# Shaping a minibinder against a Rhodobacterales PIN domain protein

The target is a PIN domain-containing protein from Rhodobacterales, possibly a single domain of the full protein. The site of interest is made mostly of loops, with a short stretch of helix alongside.

Target sequence: MTKAFLDTCVLYPPILRDLLLGLADRGLYQPLWSESVAAEWLHTTARKGEPGAAEALARMRARWPGAEVAAAEAEWLDLPDPGDRHVLAGAIEGGAALLVTLNLRDFPRRSLAPHGLRAVPPDDLCMELWLAGREAVEAEVARVWPGLEGRPLRNALKKAELPRLGRALES

Starting minibinder, 65 residues: MSEEELREFLRYIREALRRGMTASEAYAWLRRTDPELFARLREEYGPKFGRILYKYWKREKKKRR

Here is the predicted structure of the unmutated complex.
Amino acid sequence: MTKAFLDTCVLYPPILRDLLLGLADRGLYQPLWSESVAAEWLHTTARKGEPGAAEALARMRARWPGAEVAAAEAEWLDLPDPGDRHVLAGAIEGGAALLVTLNLRDFPRRSLAPHGLRAVPPDDLCMELWLAGREAVEAEVARVWPGLEGRPLRNALKKAELPRLGRALES
Amino acid sequence: MSEEELREFLRYIREALRRGMTASEAYAWLRRTDPELFARLREEYGPKFGRILYKYWKREKKKRR
Repeated sequence: MTKAFLDTCVLYPPILRDLLLGLADRGLYQPLWSESVAAEWLHTTARKGEPGAAEALARMRARWPGAEVAAAEAEWLDLPDPGDRHVLAGAIEGGAALLVTLNLRDFPRRSLAPHGLRAVPPDDLCMELWLAGREAVEAEVARVWPGLEGRPLRNALKKAELPRLGRALES
Repeated sequence: MSEEELREFLRYIREALRRGMTASEAYAWLRRTDPELFARLREEYGPKFGRILYKYWKREKKKRR
């Protein structure tokens, strides 16, 4: 089962998070995140006055008790933005194959490949899972967006940063 | 780290430096080429092992100049 490390930017949006964690709950991939990602998520939502991250993290920790990787020293890593080093450190520490992020430019292949990692957007992860098991992914999409199909579903998926999956499910 | 583990570890660091590796590349290379030594050092240092490796990599790099 593929280990996929979830960057803060894919956990922060509630709807995208709900889909990604639902797919993990079905056993389609093994989710990972780090103490540093959790802290960044809590800090961002607290600064913006947005509720719910602490409850979501509590549920994630209860459901996947081994998925939260301990914070790791990151200064030794080669990345364009030092602020992203903690993400890569967590992915390495957790033994991830995939780093799931919306910020692909921050994770160049030359920095990740030595560690056996690929950076992918959440859309690509969802497409890989869909091609491997269409019914399970479609069921989770139907759970997250009940009653939507066709063009309205495609539009909802596009808004959730899943335009390829949206196109695939429309056709 | 025991004296024997340190000698073994430093042999890897020196070889990584001879090959022109960065500290990050040396980390990945050790993990791949000697997974048993890597696992022992990871068990000993936990999340700090990357920083420990970087410290020794810097020290050994200075000796080569």

On the target, the site takes in a loop stretch from Ala70 to Asp78, the helical residues Ile92 and Glu93, and another loop carrying Pro114 and His115. All structures and binding outcomes here are computed, and none has been measured.

Each variant is made from the running best and compared with it. At first that is the starting design, which the model cannot place reliably on the target.

## Binder helix 4 and the connecting loops

K48M+G50S, both in helix 4, lowers predicted affinity. The pair removes a positive charge and adds a small hydroxyl side chain in place of glycine. Neither design has a dependable pose, so contacts cannot explain the drop.

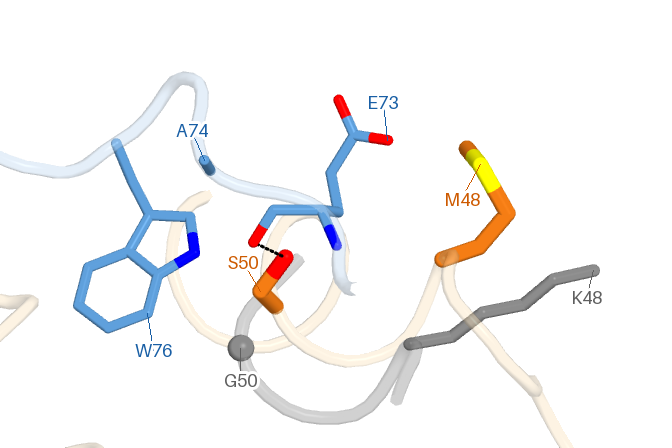
K48M+G50S near target Glu73, Ala74 and Trp76, with old side chains in gray, new ones in orange and target residues in blue. Only one of the repeated predictions is pictured each time, with dashes for its possible hydrogen bonds; the text counts only contacts that most of the models share.

R31K+Y54A is a poorer predicted binder than the start. The helix 2 change keeps its charge, while the helix 4 change cuts an aromatic side chain down to a methyl group. The binder remains unplaced, and the two effects cannot be separated.

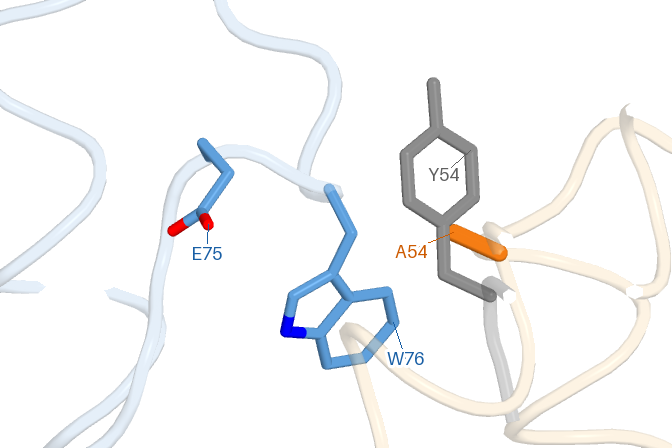
The Y54A change beside target Glu75 and Trp76.

P47E, in the loop leading into helix 4, is predicted to be deleterious. There is again no settled pose to inspect. One possibility is that a new carboxylate is unwelcome at a site already rich in acidic residues.

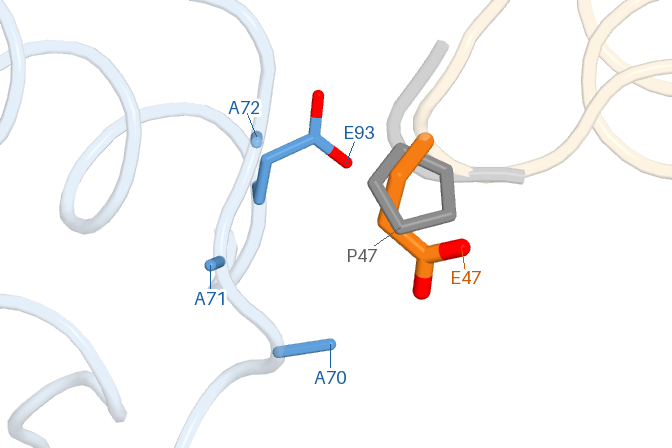
P47E with target Ala70, Ala71, Ala72 and Glu93.

With T22H, in the loop before helix 2, the design is less likely to bind, by the model. A small hydroxyl-bearing residue gives way to a bulkier imidazole, with no trustworthy contacts on either side of the comparison. The starting design stays.

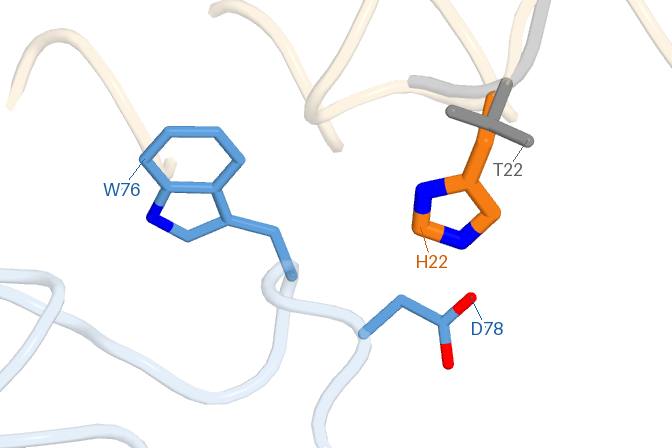
T22H near target Trp76 and Asp78.

## The surfaces facing target Glu93 and His115

R42K, in helix 3, raises predicted affinity and becomes the running best. The binder now takes a defined position, with its Lys42 forming a salt bridge to target Glu93. A positive side chain suits that acidic partner, although arginine is positive too, so the bridge alone does not explain the preference for lysine.

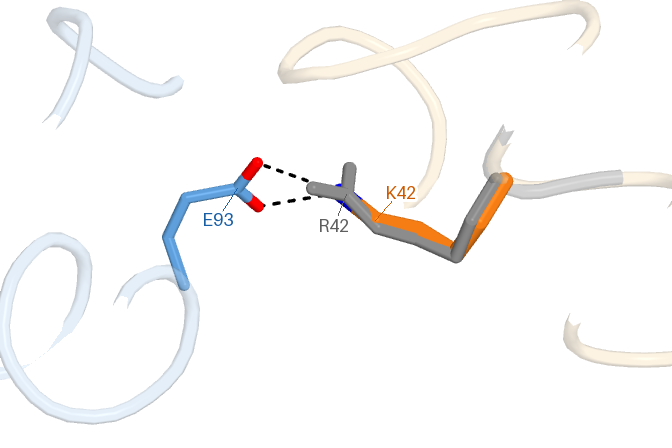
R42K next to target Glu93.

E25D+A28I, both in helix 2, gives a much poorer predicted binder. In the running best, binder Ala28 rests against target Pro114 and His115, while binder Glu25 only grazes Pro114. The variant loses its defined placement. A branched isoleucine may be too big for the space alanine fills, though the shorter acid at 25 could contribute.

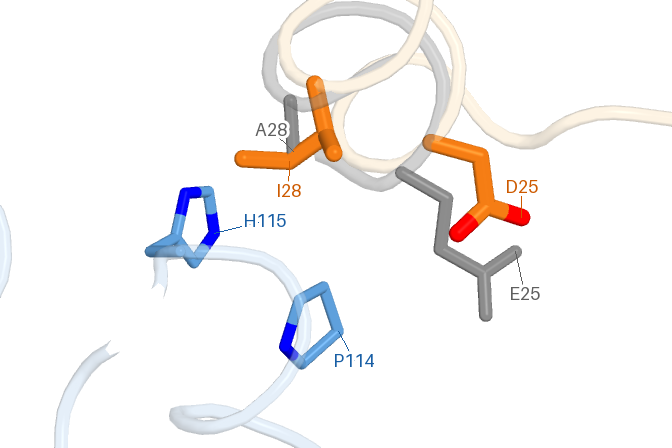
E25D+A28I opposite target Pro114 and His115.

## Around target Trp76 and the neighboring loops

G50L is predicted to be strongly deleterious. Binder Gly50, in helix 4, makes glancing contact with target Trp76, and with leucine there the model finds no convincing arrangement. Leucine usually favors a helix more than glycine does, but here the absence of a side chain probably lets the helix approach the target.

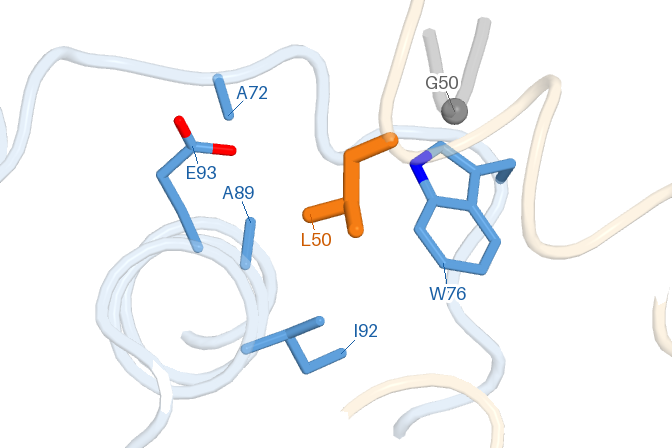
G50L among target Ala72, Trp76, Ala89, Ile92 and Glu93.

P47A is predicted to be neutral and is not carried forward. Alanine lies against target Ala72 just as proline does, while elsewhere binder Arg31 loses its hydrogen bond to the backbone of target His115. The proline ring seems dispensable in this loop when another nonpolar residue keeps the contact.

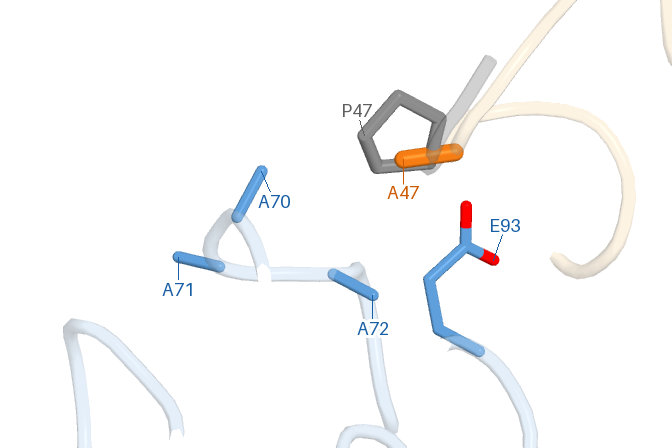
P47A alongside target Ala70, Ala71, Ala72 and Glu93.

Predicted affinity falls with Y54M. Binder Tyr54 sits against target Glu75 and Trp76, whereas the methionine variant cannot be placed with confidence. In this background, a flexible thioether may be a poor substitute for a broad, rigid ring beside the tryptophan.

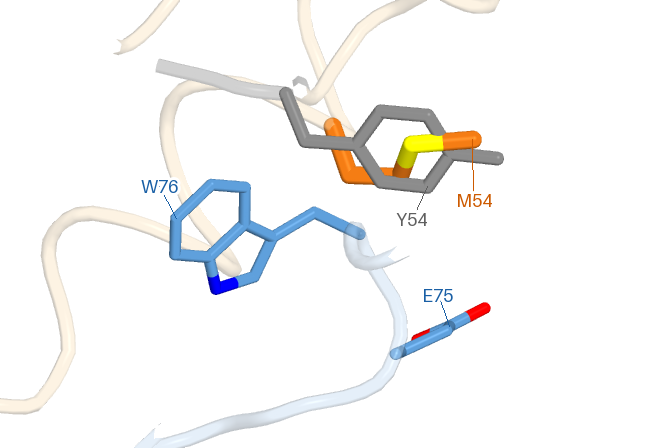
Y54M facing target Glu75 and Trp76.

S24I+R51K is far less likely to bind, by the model. Binder Ser24, in helix 2, touches target Trp76 and hydrogen bonds to His115, and binder Arg51, in helix 4, leans on target Glu73. No reliable pose survives the pair. Isoleucine adds bulk and lacks the hydroxyl, which makes it a plausible culprit, but the lysine cannot be cleared.

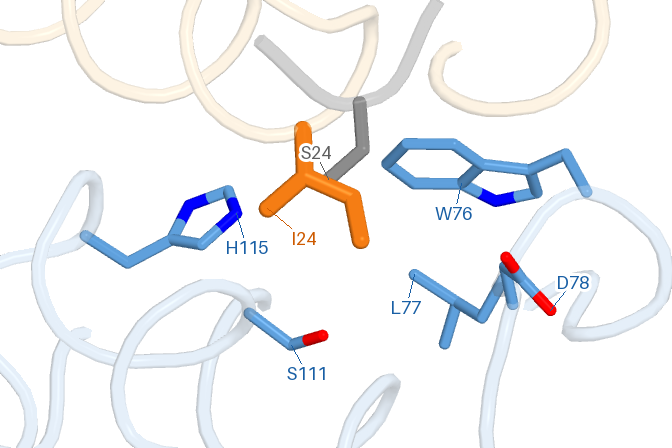
The S24I change amid target Trp76, Leu77, Asp78, Ser111 and His115.

Y54L sharply lowers predicted affinity. The tyrosine's packing against target Glu75 and Trp76 gives way to an uncertain pose, as it does with methionine. On this running best, hydrophobic character alone appears insufficient at binder position 54.

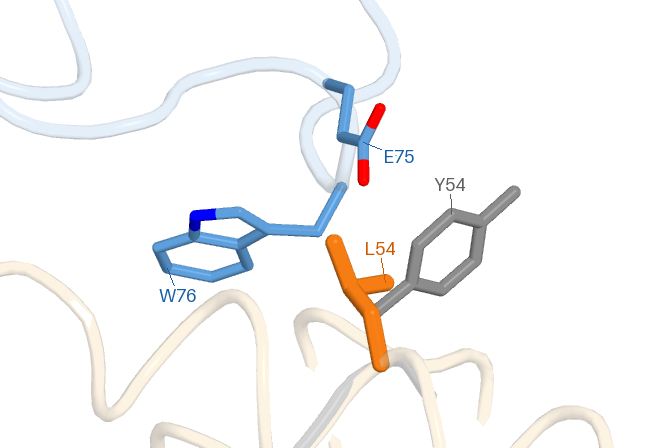
Y54L laid onto the earlier design's pose, with target Glu75 and Trp76.

A28Y makes a far poorer predicted binder. The methyl group of binder Ala28 fits against target Pro114 and His115, and replacing it with a large aromatic side chain leaves the binder without a clear placement. Together with the earlier isoleucine variant, this suggests that helix 2 has little spare room here.

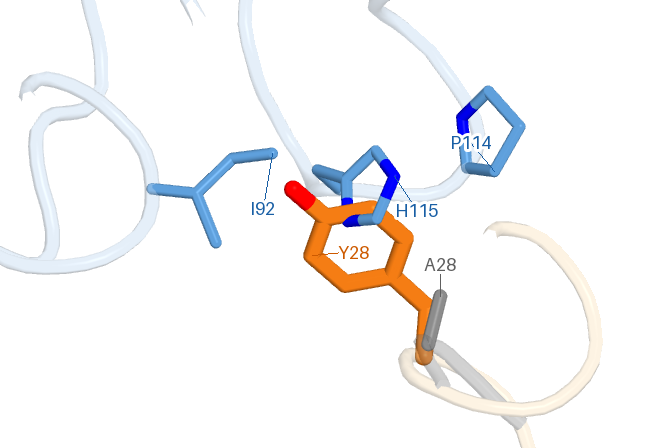
A28Y superimposed on the earlier design's pose, near target Ile92, Pro114 and His115.

P47L is predicted to be strongly beneficial, and it joins R42K in the running best. Where proline contacts target Ala72, binder Leu47 also reaches Ala70 and Glu93. The target's small alanines plausibly offer a nonpolar surface that leucine covers better than proline or alanine, and that would suit glutamate poorly.

The interface shifts elsewhere too. Binder Thr22 now meets target Asp78, binder Tyr27 leaves target Ile92, and binder Arg31 loses its hydrogen bond to the target's His115 backbone. That bond also disappears in the neutral P47A variant, so it seems to matter little.

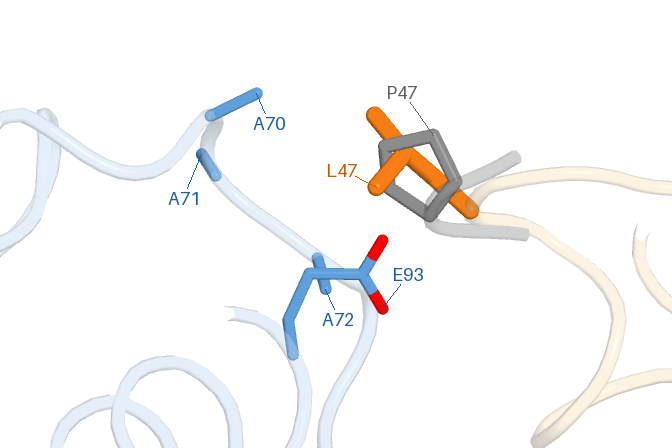
P47L beside target Ala70, Ala71, Ala72 and Glu93.

## Binder helices 2 and 4

With E25W+Y27I, predicted affinity is much lower. Beforehand, binder Glu25 just brushes target Pro114 and binder Tyr27 lies against target Trp76. Afterward, the pose is unresolved. Losing an aromatic partner for the tryptophan could be responsible, as could adding a large indole at the edge of the interface.

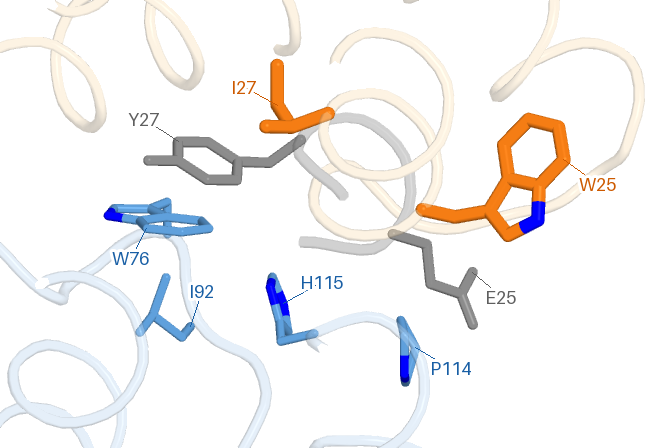
E25W+Y27I laid onto the earlier design's pose, with target Trp76, Ile92, Pro114 and His115.

G50T leaves the design much less likely to bind, by the model. Glycine's light touch on target Trp76 is again replaced by an undefined placement. Threonine is smaller and more polar than leucine, yet both fare badly, which points toward a shortage of space at binder position 50.

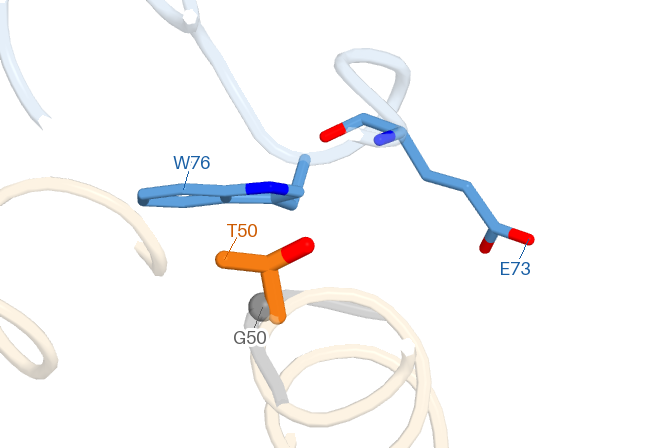
G50T overlaid on the earlier design's pose, near target Glu73 and Trp76.

Y54H is a poorer predicted binder than the running best. The pose holds, and binder His54 still contacts target Trp76, but the tyrosine's contact with Glu75 is gone. The smaller, more polar ring probably covers this part of the target loop less well.

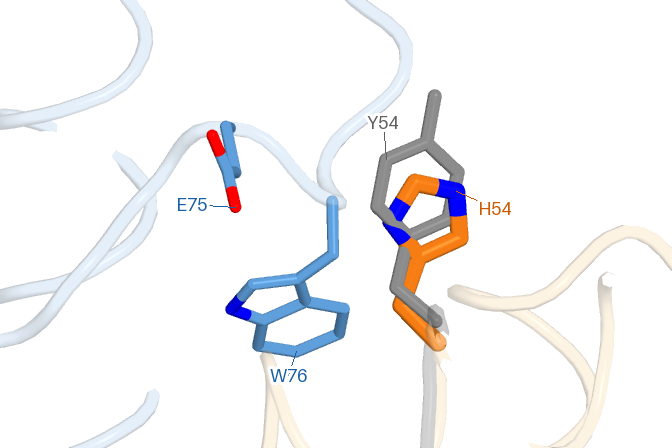
Y54H next to target Glu75 and Trp76.

L53I+Y54L, both in helix 4, has higher predicted affinity, and both changes are carried forward. Binder Leu54 keeps the tyrosine's contacts with target Glu75 and Trp76, while position 53 has no consistent target contact before or after. Nearby, the backbone of binder Leu47 gains a hydrogen bond to the backbone of target Glu73, and binder Lys48 settles against that same glutamate.

Y54L on its own is strongly deleterious in the earlier prediction, so context matters. Isoleucine at 53 might adjust how the helix sits, but this design also carries Leu47, which the earlier one lacks. No variant shows which difference makes leucine acceptable at 54.

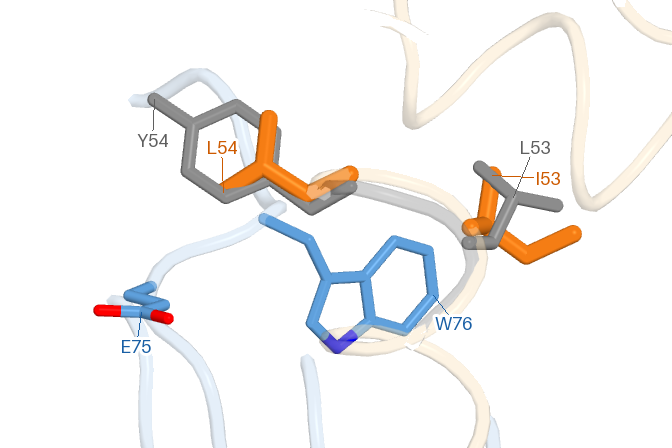
L53I+Y54L with target Glu75 and Trp76.

S24Q brings a large drop in predicted affinity. Binder Gln24 still lies against target Trp76 and Leu77, but serine's hydrogen bond to His115 is lost. Binder Glu25 gains contact with target Pro114, while binder Arg51 and Leu54 lose their packing against target Glu73 and Glu75, respectively. Glutamine can form hydrogen bonds, so the likely trouble is its length, which may misplace the polar group and nudge the binder aside.

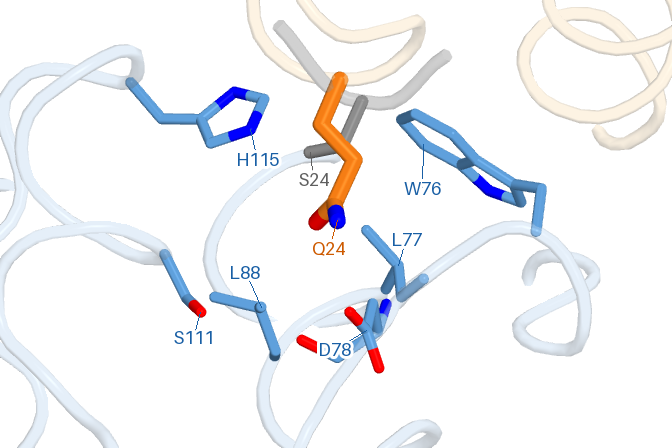
S24Q among target Trp76, Leu77, Asp78, Leu88, Ser111 and His115.

## The interface as a whole

The best design overall carries R42K+P47L+L53I+Y54L. It is a far better predicted binder than the start and has a confidently modelled interface.

Final sequence: MSEEELREFLRYIREALRRGMTASEAYAWLRRTDPELFARLKEEYGLKFGRIILKYWKREKKKRR

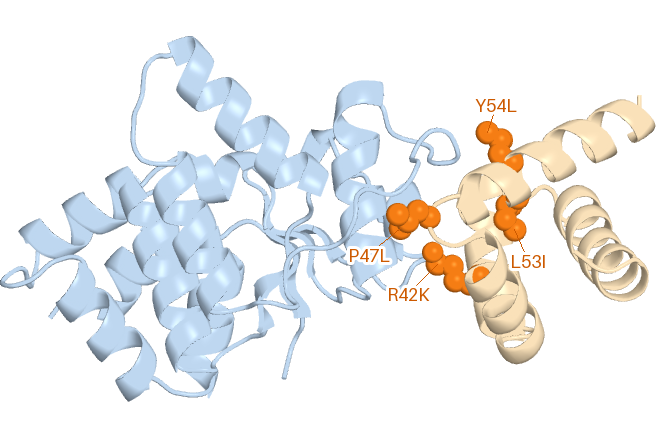
The whole final complex, with the target in pale blue, the binder in pale orange and side chains that differ from the start as orange spheres.

The predictions favor a binder that surrounds target Trp76 and grips the loop on either side of it. Binder Ser24, Tyr27 and Leu54 all meet the tryptophan. On one flank, binder Thr22 hydrogen bonds to target Asp78. On the other, binder Leu47 covers target Ala70, Ala71, Ala72 and Glu93 and pairs its backbone with that of Glu73. A sizeable aliphatic residue at 47 gives the clearest predicted gain of any single change.

The target's glutamates are met by positive side chains. Lysine is preferred to arginine at binder position 42, opposite target Glu93. Binder Lys48 and Arg51 both lie against target Glu73, with the arginine forming a salt bridge and also touching Glu75, although neither position is tested alone.

Where the chains come close, the predictions favor small binder residues: serine at 24 for its hydrogen bond to target His115, alanine at 28 against target Pro114 and His115, and glycine at 50 beside target Trp76. Binder position 54 does best with a side chain spanning target Glu75 and Trp76, either tyrosine or, in the company of Leu47 and Ile53, leucine. The model argues against an acid at 47, against replacing Tyr54 in isolation, and most strongly against added bulk at binder positions 24, 28 and 50.